# Shaping a minibinder against a surface layer protein

The target was a surface layer protein A domain-containing protein from Lactobacillaceae, possibly one domain of it: MFKKAILLGTLAVLGTAGGMTLNTQDVVAKAYRSPKTLKGFKYTHTTPKRSRGTWYNWDKDVGASKIIVKKHQVKKYYRFHKHGKWRYEQTLTGKKLYVYRQKQNHKQMFGFYAAYEDDFSFYYTGTRKLKGKKVKYMSLAGLYTYYKSWKYAIK

We started from this 69-residue minibinder: MIEKKIRIQLDEDTYLIIRFIRKDGELYMVIFIVDKNGPPRRFIFQNPESFLKFLKAILKAFGVFRRRR

This is the structural model for those sequences.
Amino acid sequence: MFKKAILLGTLAVLGTAGGMTLNTQDVVAKAYRSPKTLKGFKYTHTTPKRSRGTWYNWDKDVGASKIIVKKHQVKKYYRFHKHGKWRYEQTLTGKKLYVYRQKQNHKQMFGFYAAYEDDFSFYYTGTRKLKGKKVKYMSLAGLYTYYKSWKYAIK
Amino acid sequence: MIEKKIRIQLDEDTYLIIRFIRKDGELYMVIFIVDKNGPPRRFIFQNPESFLKFLKAILKAFGVFRRRR
């Protein structure tokens, strides 16, 4: 447990989208004390309206992810199979939920961050055509896509 | 586009999935750590220099730790 927790924490601090330079030790240390000291980031505790709702992703090698986004709250769930009960992962509420926004490559990016969080996620939203229908999506840096319907997430 | 995928079993309950993904002219390395006892974790490195700095930091920490034993 302890060895895995240290490895996971260290690896998560390096993962960012948008070409940002990371100082591994500084980010880990500031995550323990306060996200407010992270240089170059402005934040609020309010999610973008476009990010709100329930979002799903399926990955055949990793499993499923569900993110529920409300004005001042983000909840995350996971499971390893396409079906079955969702396992609780994390809830960030109010002043423990840090939200930052940045424009990158003509996209309005945003991220949800918590103190001691080892996953720095940069998202943008949009619409695309799937099976002849226009659907909303939330993309993690263009690499992984969440949809508001499970059926679109499993494609 | 996933260009290469590597799966590494770390122990009975834990494995890594390493993917190299080309998107918009950029090469990304994505690491998943999947542990049966908790949520999968995902790490994204946007360029080789970022990843090499991370590896150097990890190896340096191990070197200091081992020498103090």

At the site, the binder's four-stranded sheet met an acidic patch, the target's Asp59 and Asp61, and a hydrophobic surface including its Val62, Leu140, Leu143 and Tyr144. A binder loop lay against the target's Tyr78 and Phe80, while the binder's helix touched the target's N-terminal segment.

Every structure and every shift in binding described here came from computation, not experiment. Each mutant was built from and compared with the reference, meaning the best design up to that point.

## 1. F32M+R42Y+I44H

F32M+R42Y+I44H was predicted to be damaging. The binder's Phe32, Arg42 and Ile44 had together covered the target's Val62, Leu140, Leu143 and Tyr144, and Arg42 had hydrogen-bonded to the target's Tyr146. The mutant could not be placed reliably. Polar histidine may have suited this greasy surface poorly, although any of the replacements could have been responsible.

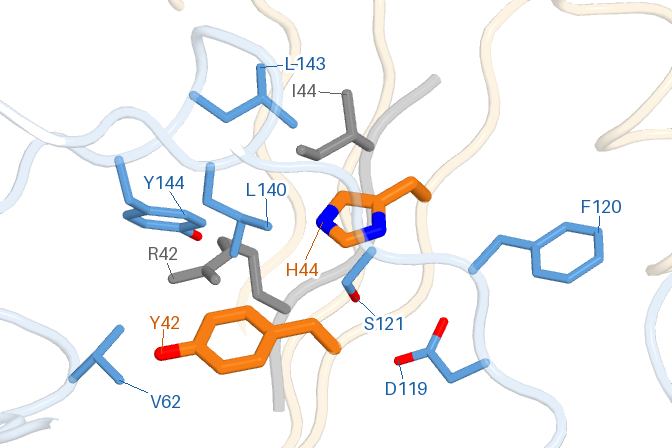
I44H and R42Y near the target's Leu140, Leu143 and Tyr144, with old side chains gray, new ones orange and target residues blue. Each close-up shows one of several predicted models, with close polar atoms joined by dashes; the discussion ignores those that don't recur across predictions.

## 2. Y15D+I33D+P39S

Y15D+I33D+P39S brought a large predicted loss, with no dependable binding position. The binder's Tyr15 had hydrogen-bonded to the backbone of the target's Asp61, Ile33 had touched the target's Leu8 and Leu11, and Pro39 its Tyr78 and Glu89. The new aspartates plausibly put negative charge beside an acid and against leucines, both unfavorable settings.

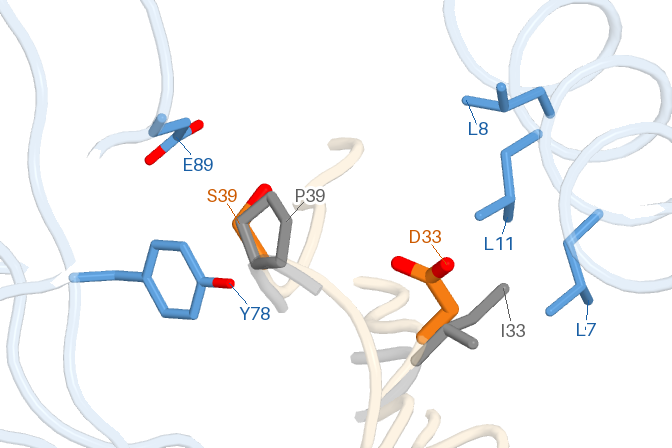
P39S and I33D with the target's Leu8, Leu11, Tyr78 and Glu89.

## 3. T14V+I58V+A61N

T14V+I58V+A61N was predicted to be advantageous and became the reference. The binder's Thr14 had hydrogen-bonded to the target's Lys4, and Ile58 had rested on the target's Thr10, yet none of the new residues made a stable contact. The binder shifted, shedding further links to the target's Lys4, Leu8 and Leu11. These changes did not explain the gain, but they suggested those N-terminal contacts were dispensable.

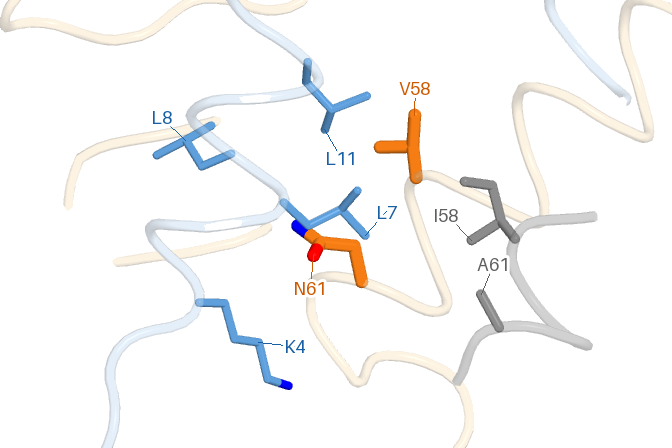
A61N and I58V near the target's Lys4, Leu7, Leu8 and Leu11, with the old binder overlaid on the new pose.

## 4. Y15L+P39R

Y15L+P39R was predicted to be severely damaging, and its placement was uncertain. Leucine lacks the hydroxyl with which the binder's Tyr15 could bond to the backbone of the target's Asp61. Arginine removed a rigid loop proline that had lain against the target's Tyr78 and Glu89. Either might have mattered.

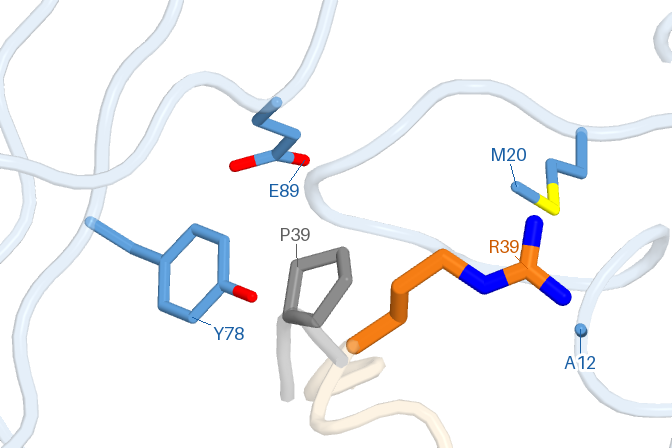
P39R, overlaid on the earlier pose, near the target's Tyr78 and Glu89.

## 5. K5F+G63S

With K5F+G63S came a large predicted loss and no convincing complex. The binder's Lys5 had formed a salt bridge with the target's Asp61, despite the like charge of the target's Lys60 nearby. Phenylalanine cannot make that ion pair. The binder's Gly63 had no lasting contact, though serine could have strained its loop.

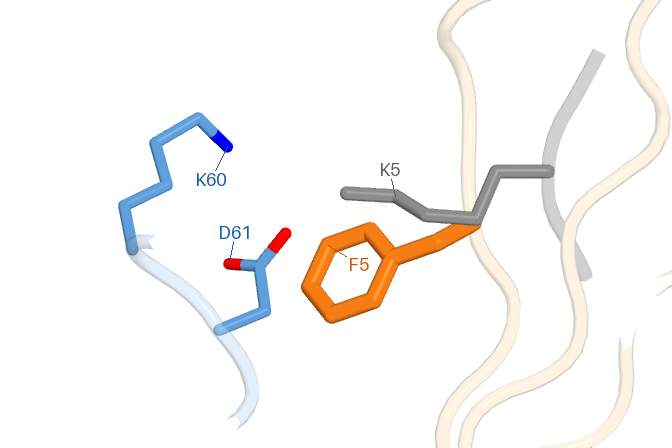
K5F beside the target's Lys60 and Asp61.

## 6. K5E+F32P+F62Q

K5E+F32P+F62Q was predicted to be highly damaging, leaving the binding mode unresolved. Glutamate reversed the charge facing the target's Asp61. Proline removed the ring that had covered the target's Val62 and Tyr144, and probably disrupted the binder's third strand. The binder's helical Phe62 had made no consistent contact.

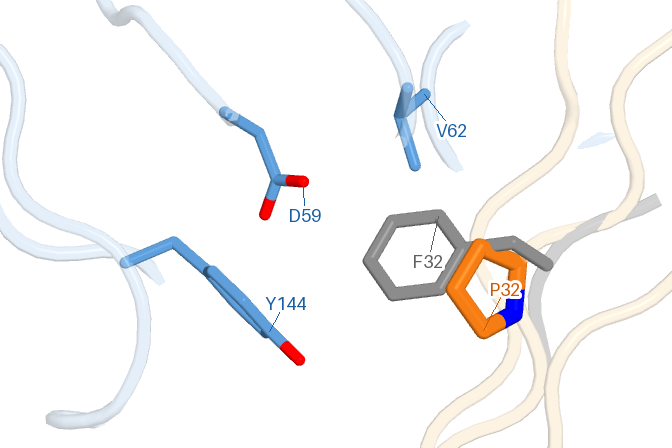
F32P, overlaid on the earlier pose, with the target's Asp59, Val62 and Tyr144.

## 7. I17M+G38M

I17M+G38M gave a predicted loss. The binder's Met17 lay against the target's Asp61, which Ile17 had only grazed. Its Met38 reached the target's Gln25, whereas Gly38 had brushed the target's Tyr78 and Phe80. The binder moved, and the fuller contacts did not account for the result; perhaps its loop needed glycine's flexibility.

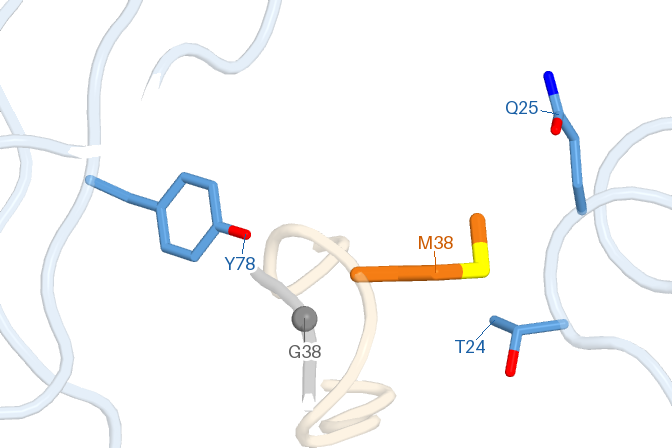
G38M near the target's Thr24, Gln25 and Tyr78.

## 8. R19L+I44W+F62A

For R19L+I44W+F62A, the predicted loss was large and no trustworthy pose emerged. The binder's Arg19 had paired with the target's Asp59 and Asp61, which uncharged leucine cannot do. Tryptophan may have fitted badly where Ile44 had met the target's Leu140 and Leu143, and alanine at binder position 62 might have loosened the fold.

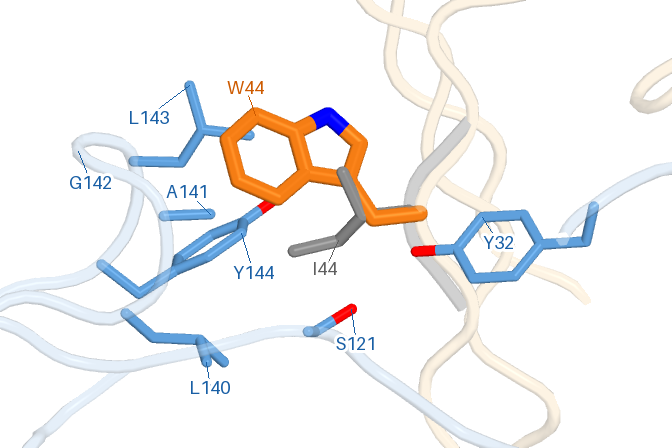
I44W, overlaid on the earlier pose, among the target's Leu140, Leu143 and Tyr144.

## 9. Y28L+I33V+P40I

Y28L+I33V+P40I was predicted to be very damaging. The binder's Tyr28 had leaned on the target's Leu143, and Pro40 had nestled among the target's Val62, Tyr78 and Phe80; Ile33 no longer had a firm contact. The mutant's position was unclear. All the replacements were hydrophobic, so shape or loop geometry seemed the likelier problem.

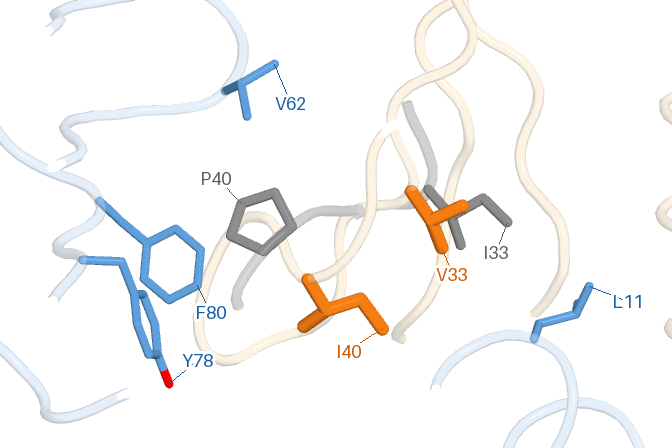
P40I and I33V, overlaid on the earlier pose, with the target's Leu11, Val62, Tyr78 and Phe80.

## 10. K5H+R19M+F62L

A large predicted loss followed K5H+R19M+F62L, again without a reliable complex. The binder's Lys5 and Arg19 had supplied its salt bridges to the target's Asp59 and Asp61. Methionine is neutral and histidine mostly so, which probably left that patch unpaired. The binder's Phe62 lay outside the interface, but its replacement could have contributed.

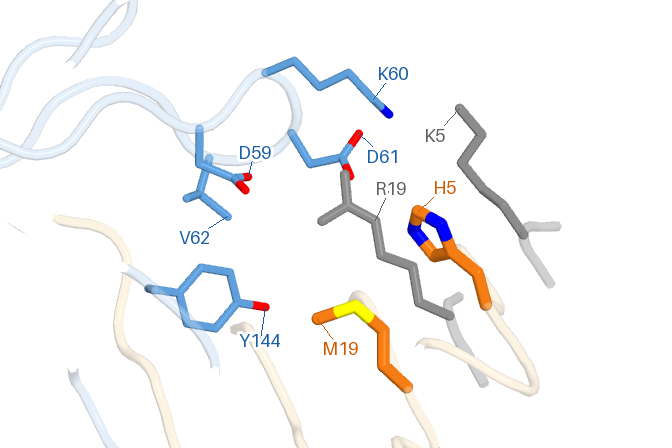
R19M and K5H facing the target's Asp59, Lys60 and Asp61.

## 11. V34I+K53N+F54R

V34I+K53N+F54R produced a predicted gain and was carried forward. The binder's Ile34 packed against the target's Val62, where Val34 had merely skimmed the target's Phe80. On the binder's helix, Arg54 traded phenylalanine's contact with the target's Val28 for a salt bridge to its Asp118; position 53 stayed out of contact. As the pose shifted, the binder's Ile44 took over from Val30 against the target's Tyr144. Both packing and charge pairing may have helped.

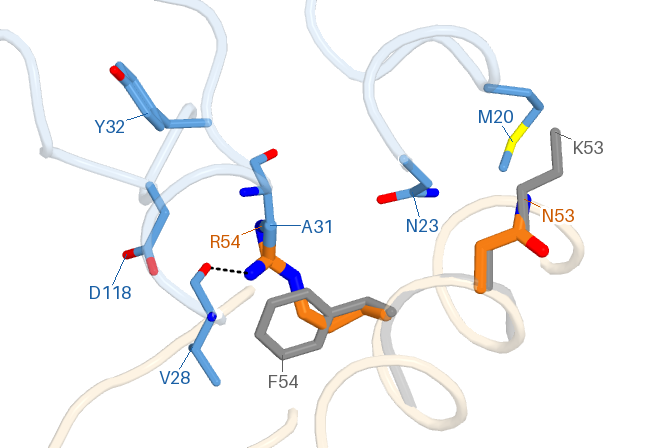
F54R and K53N near the target's Asn23, Val28 and Asp118, with the old binder overlaid on the new pose.

## 12. P39Y+S50V+N61F

P39Y+S50V+N61F was predicted to be strongly damaging and yielded no settled pose. The binder's Pro39 had touched the target's Tyr78 and Glu89, Ser50 had just reached the target's Gly18 and Asn23, and Asn61 had no regular partner. Losing the loop proline was again a suspect, although two helix positions had also turned hydrophobic.

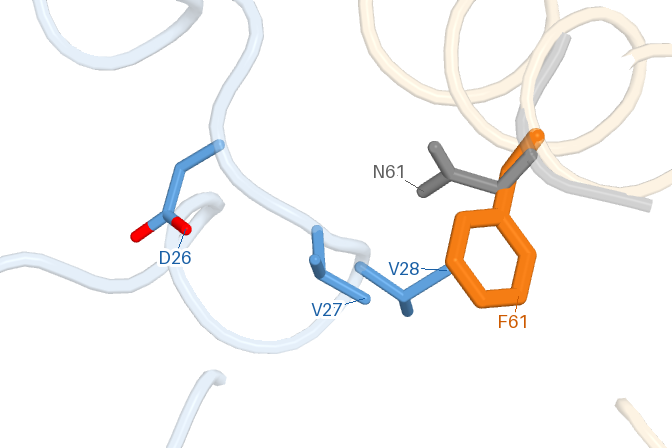
N61F, overlaid on the earlier pose, near the target's Asp26, Val27 and Val28.

## 13. F32R+F62W

F32R+F62W led to a large predicted loss, with the binder's placement in doubt. Arginine put a charge where the binder's Phe32 had covered the target's Val62 and Tyr144, presumably a poor exchange. The binder's Phe62 still had no persistent contact, so any harm from tryptophan may have been indirect.

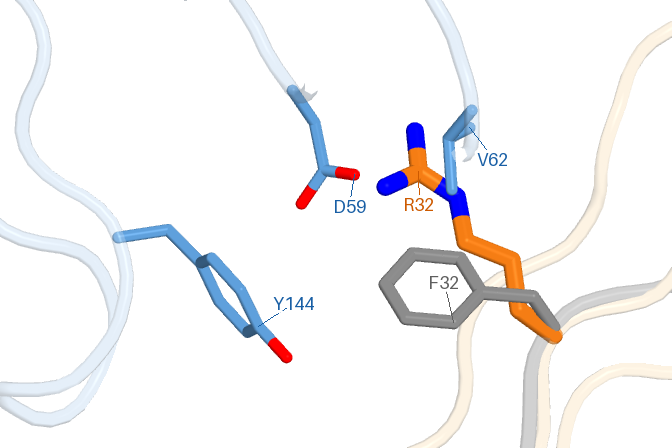
F32R, overlaid on the earlier pose, beside the target's Asp59, Val62 and Tyr144.

## 14. K23L+I34L+K36R

K23L+I34L+K36R was predicted to be severely damaging, and no credible arrangement was found. Leucine could not reproduce the hydrogen bond from the binder's Lys23 to the backbone of the target's Gly142. The binder's Ile34 had met the target's Val62, and leucine branches differently. Lys36, replaced conservatively, had only brushed the target's Phe80 and Arg87.

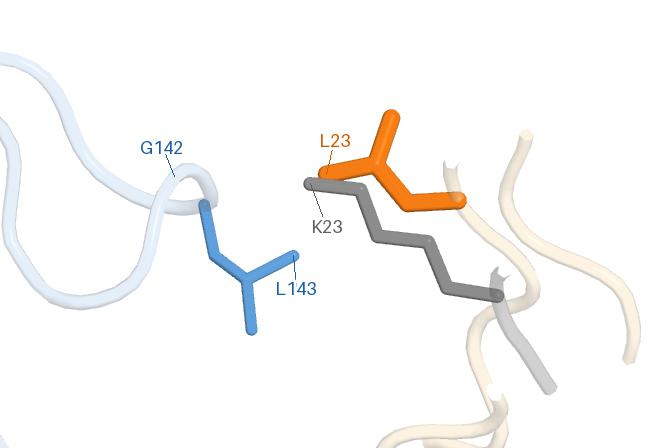
K23L next to the target's Gly142 and Leu143.

## 15. P39Q+R41W+R54F

The predicted loss from P39Q+R41W+R54F was large, and the complex was poorly defined. Restoring the binder's Phe54 removed its salt bridge to the target's Asp118, while glutamine displaced the proline beside the target's Tyr78 and Glu89. The binder's Arg41 had no stable partner in the reference. Phenylalanine had served in earlier references, so it seemed unlikely to be the sole cause.

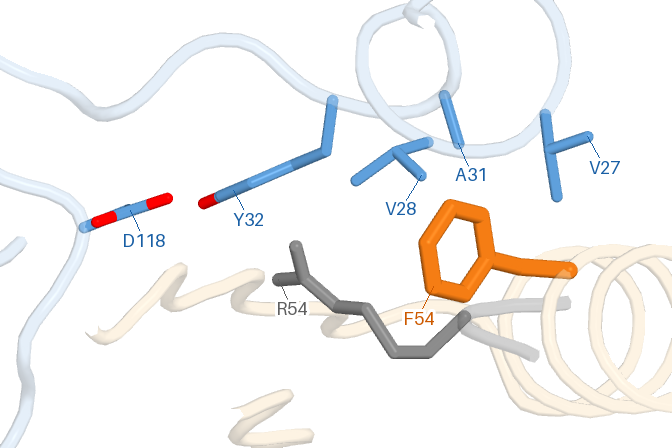
R54F near the target's Val28, Tyr32 and Asp118.

## 16. R19K+N53K+N61S

R19K+N53K+N61S was predicted to be tolerated, and the reference stayed. The binder's Lys19 kept both salt bridges to the target's Asp59 and Asp61, but lost arginine's hydrogen bond to the target's Tyr144 and approached its Lys60. In the shifted pose, the binder's Lys53 had no partner, Ser61 grazed the target's Leu7 and Leu11, and Ile44 gained the target's Ala141. Positive charge appeared to be what position 19 chiefly needed.

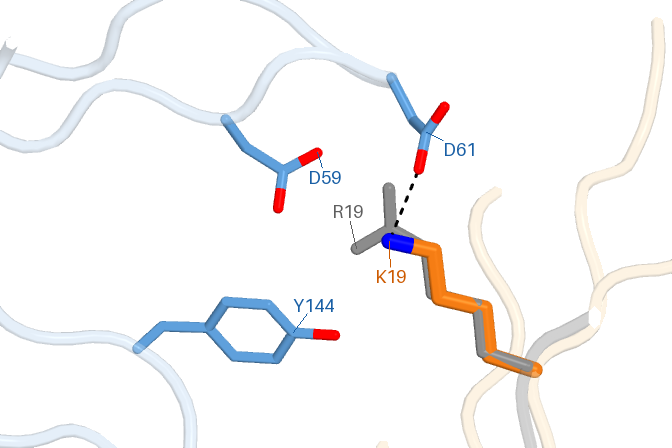
R19K with the target's Asp59, Asp61 and Tyr144, the old binder overlaid on the new pose.

## 17. R7W+I17L

R7W+I17L was predicted to be advantageous and became the reference. The binder's Arg7 had made no lasting contact, whereas Trp7 packed against the target's Asp61. Leu17 kept isoleucine's contact with that same residue, and the pose adjusted. The broad indole ring may have added useful surface, though the two replacements were never separated.

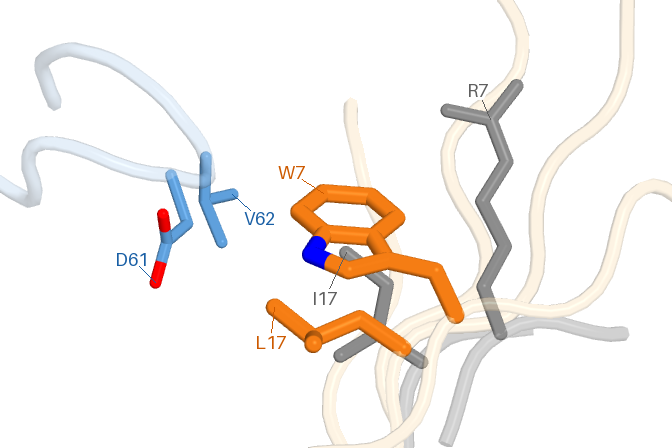
I17L and R7W beside the target's Asp61 and Val62.

## 18. K4E+D11N+D13N

K4E+D11N+D13N was predicted to be essentially neutral and was not kept. None of these binder positions held a steady contact before or after. The pose moved, but changing charges away from the interface apparently mattered little.

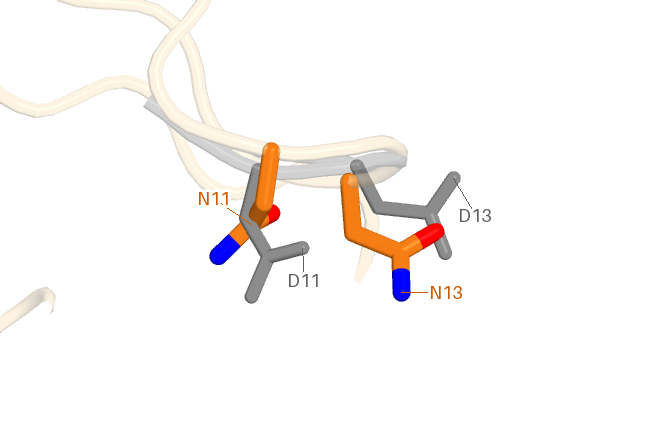
D11N and D13N, with the old binder overlaid on the new pose and no target residue near enough to draw.

## What this target wanted

The best design was mutant 17, carrying R7W+T14V+I17L+V34I+K53N+F54R+I58V+A61N. It showed a large predicted gain over the start and a confidently modelled interface.

Its sequence was: MIEKKIWIQLDEDVYLLIRFIRKDGELYMVIFIIDKNGPPRRFIFQNPESFLNRLKAVLKNFGVFRRRR

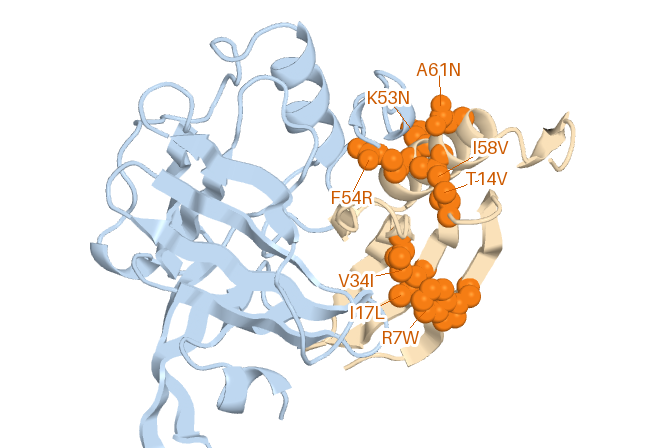
The final complex, with the target pale blue, the binder pale orange and side chains differing from the start as orange spheres.

Because replacements always came in groups, the lessons for single positions were inferences. The predictions favored positive charge at binder positions 5 and 19, with arginine or lysine at 19, facing the target's Asp59 and Asp61. The binder's Trp7 and Leu17 added packing around that Asp61.

For the target's hydrophobic surface, they favored an aromatic ring at binder position 32, a branched aliphatic side chain at 44, and the binder's Ile21, Tyr28 and Arg42 alongside. They also favored the binder's Pro39 and Pro40 against the target's Tyr78, and a hydrogen-bond donor at 23 for the backbone of the target's Gly142. A binder arginine paired with the target's Asp118 in the final model, though it was Arg41 rather than Arg54.

The predictions argued against neutralizing or reversing the charges at 5 and 19, replacing the loop prolines, or disturbing Phe32 and Ile44. Every mutant that altered the binder's Phe62 also suffered a large predicted loss, so that residue seemed safest left alone, even without a target contact.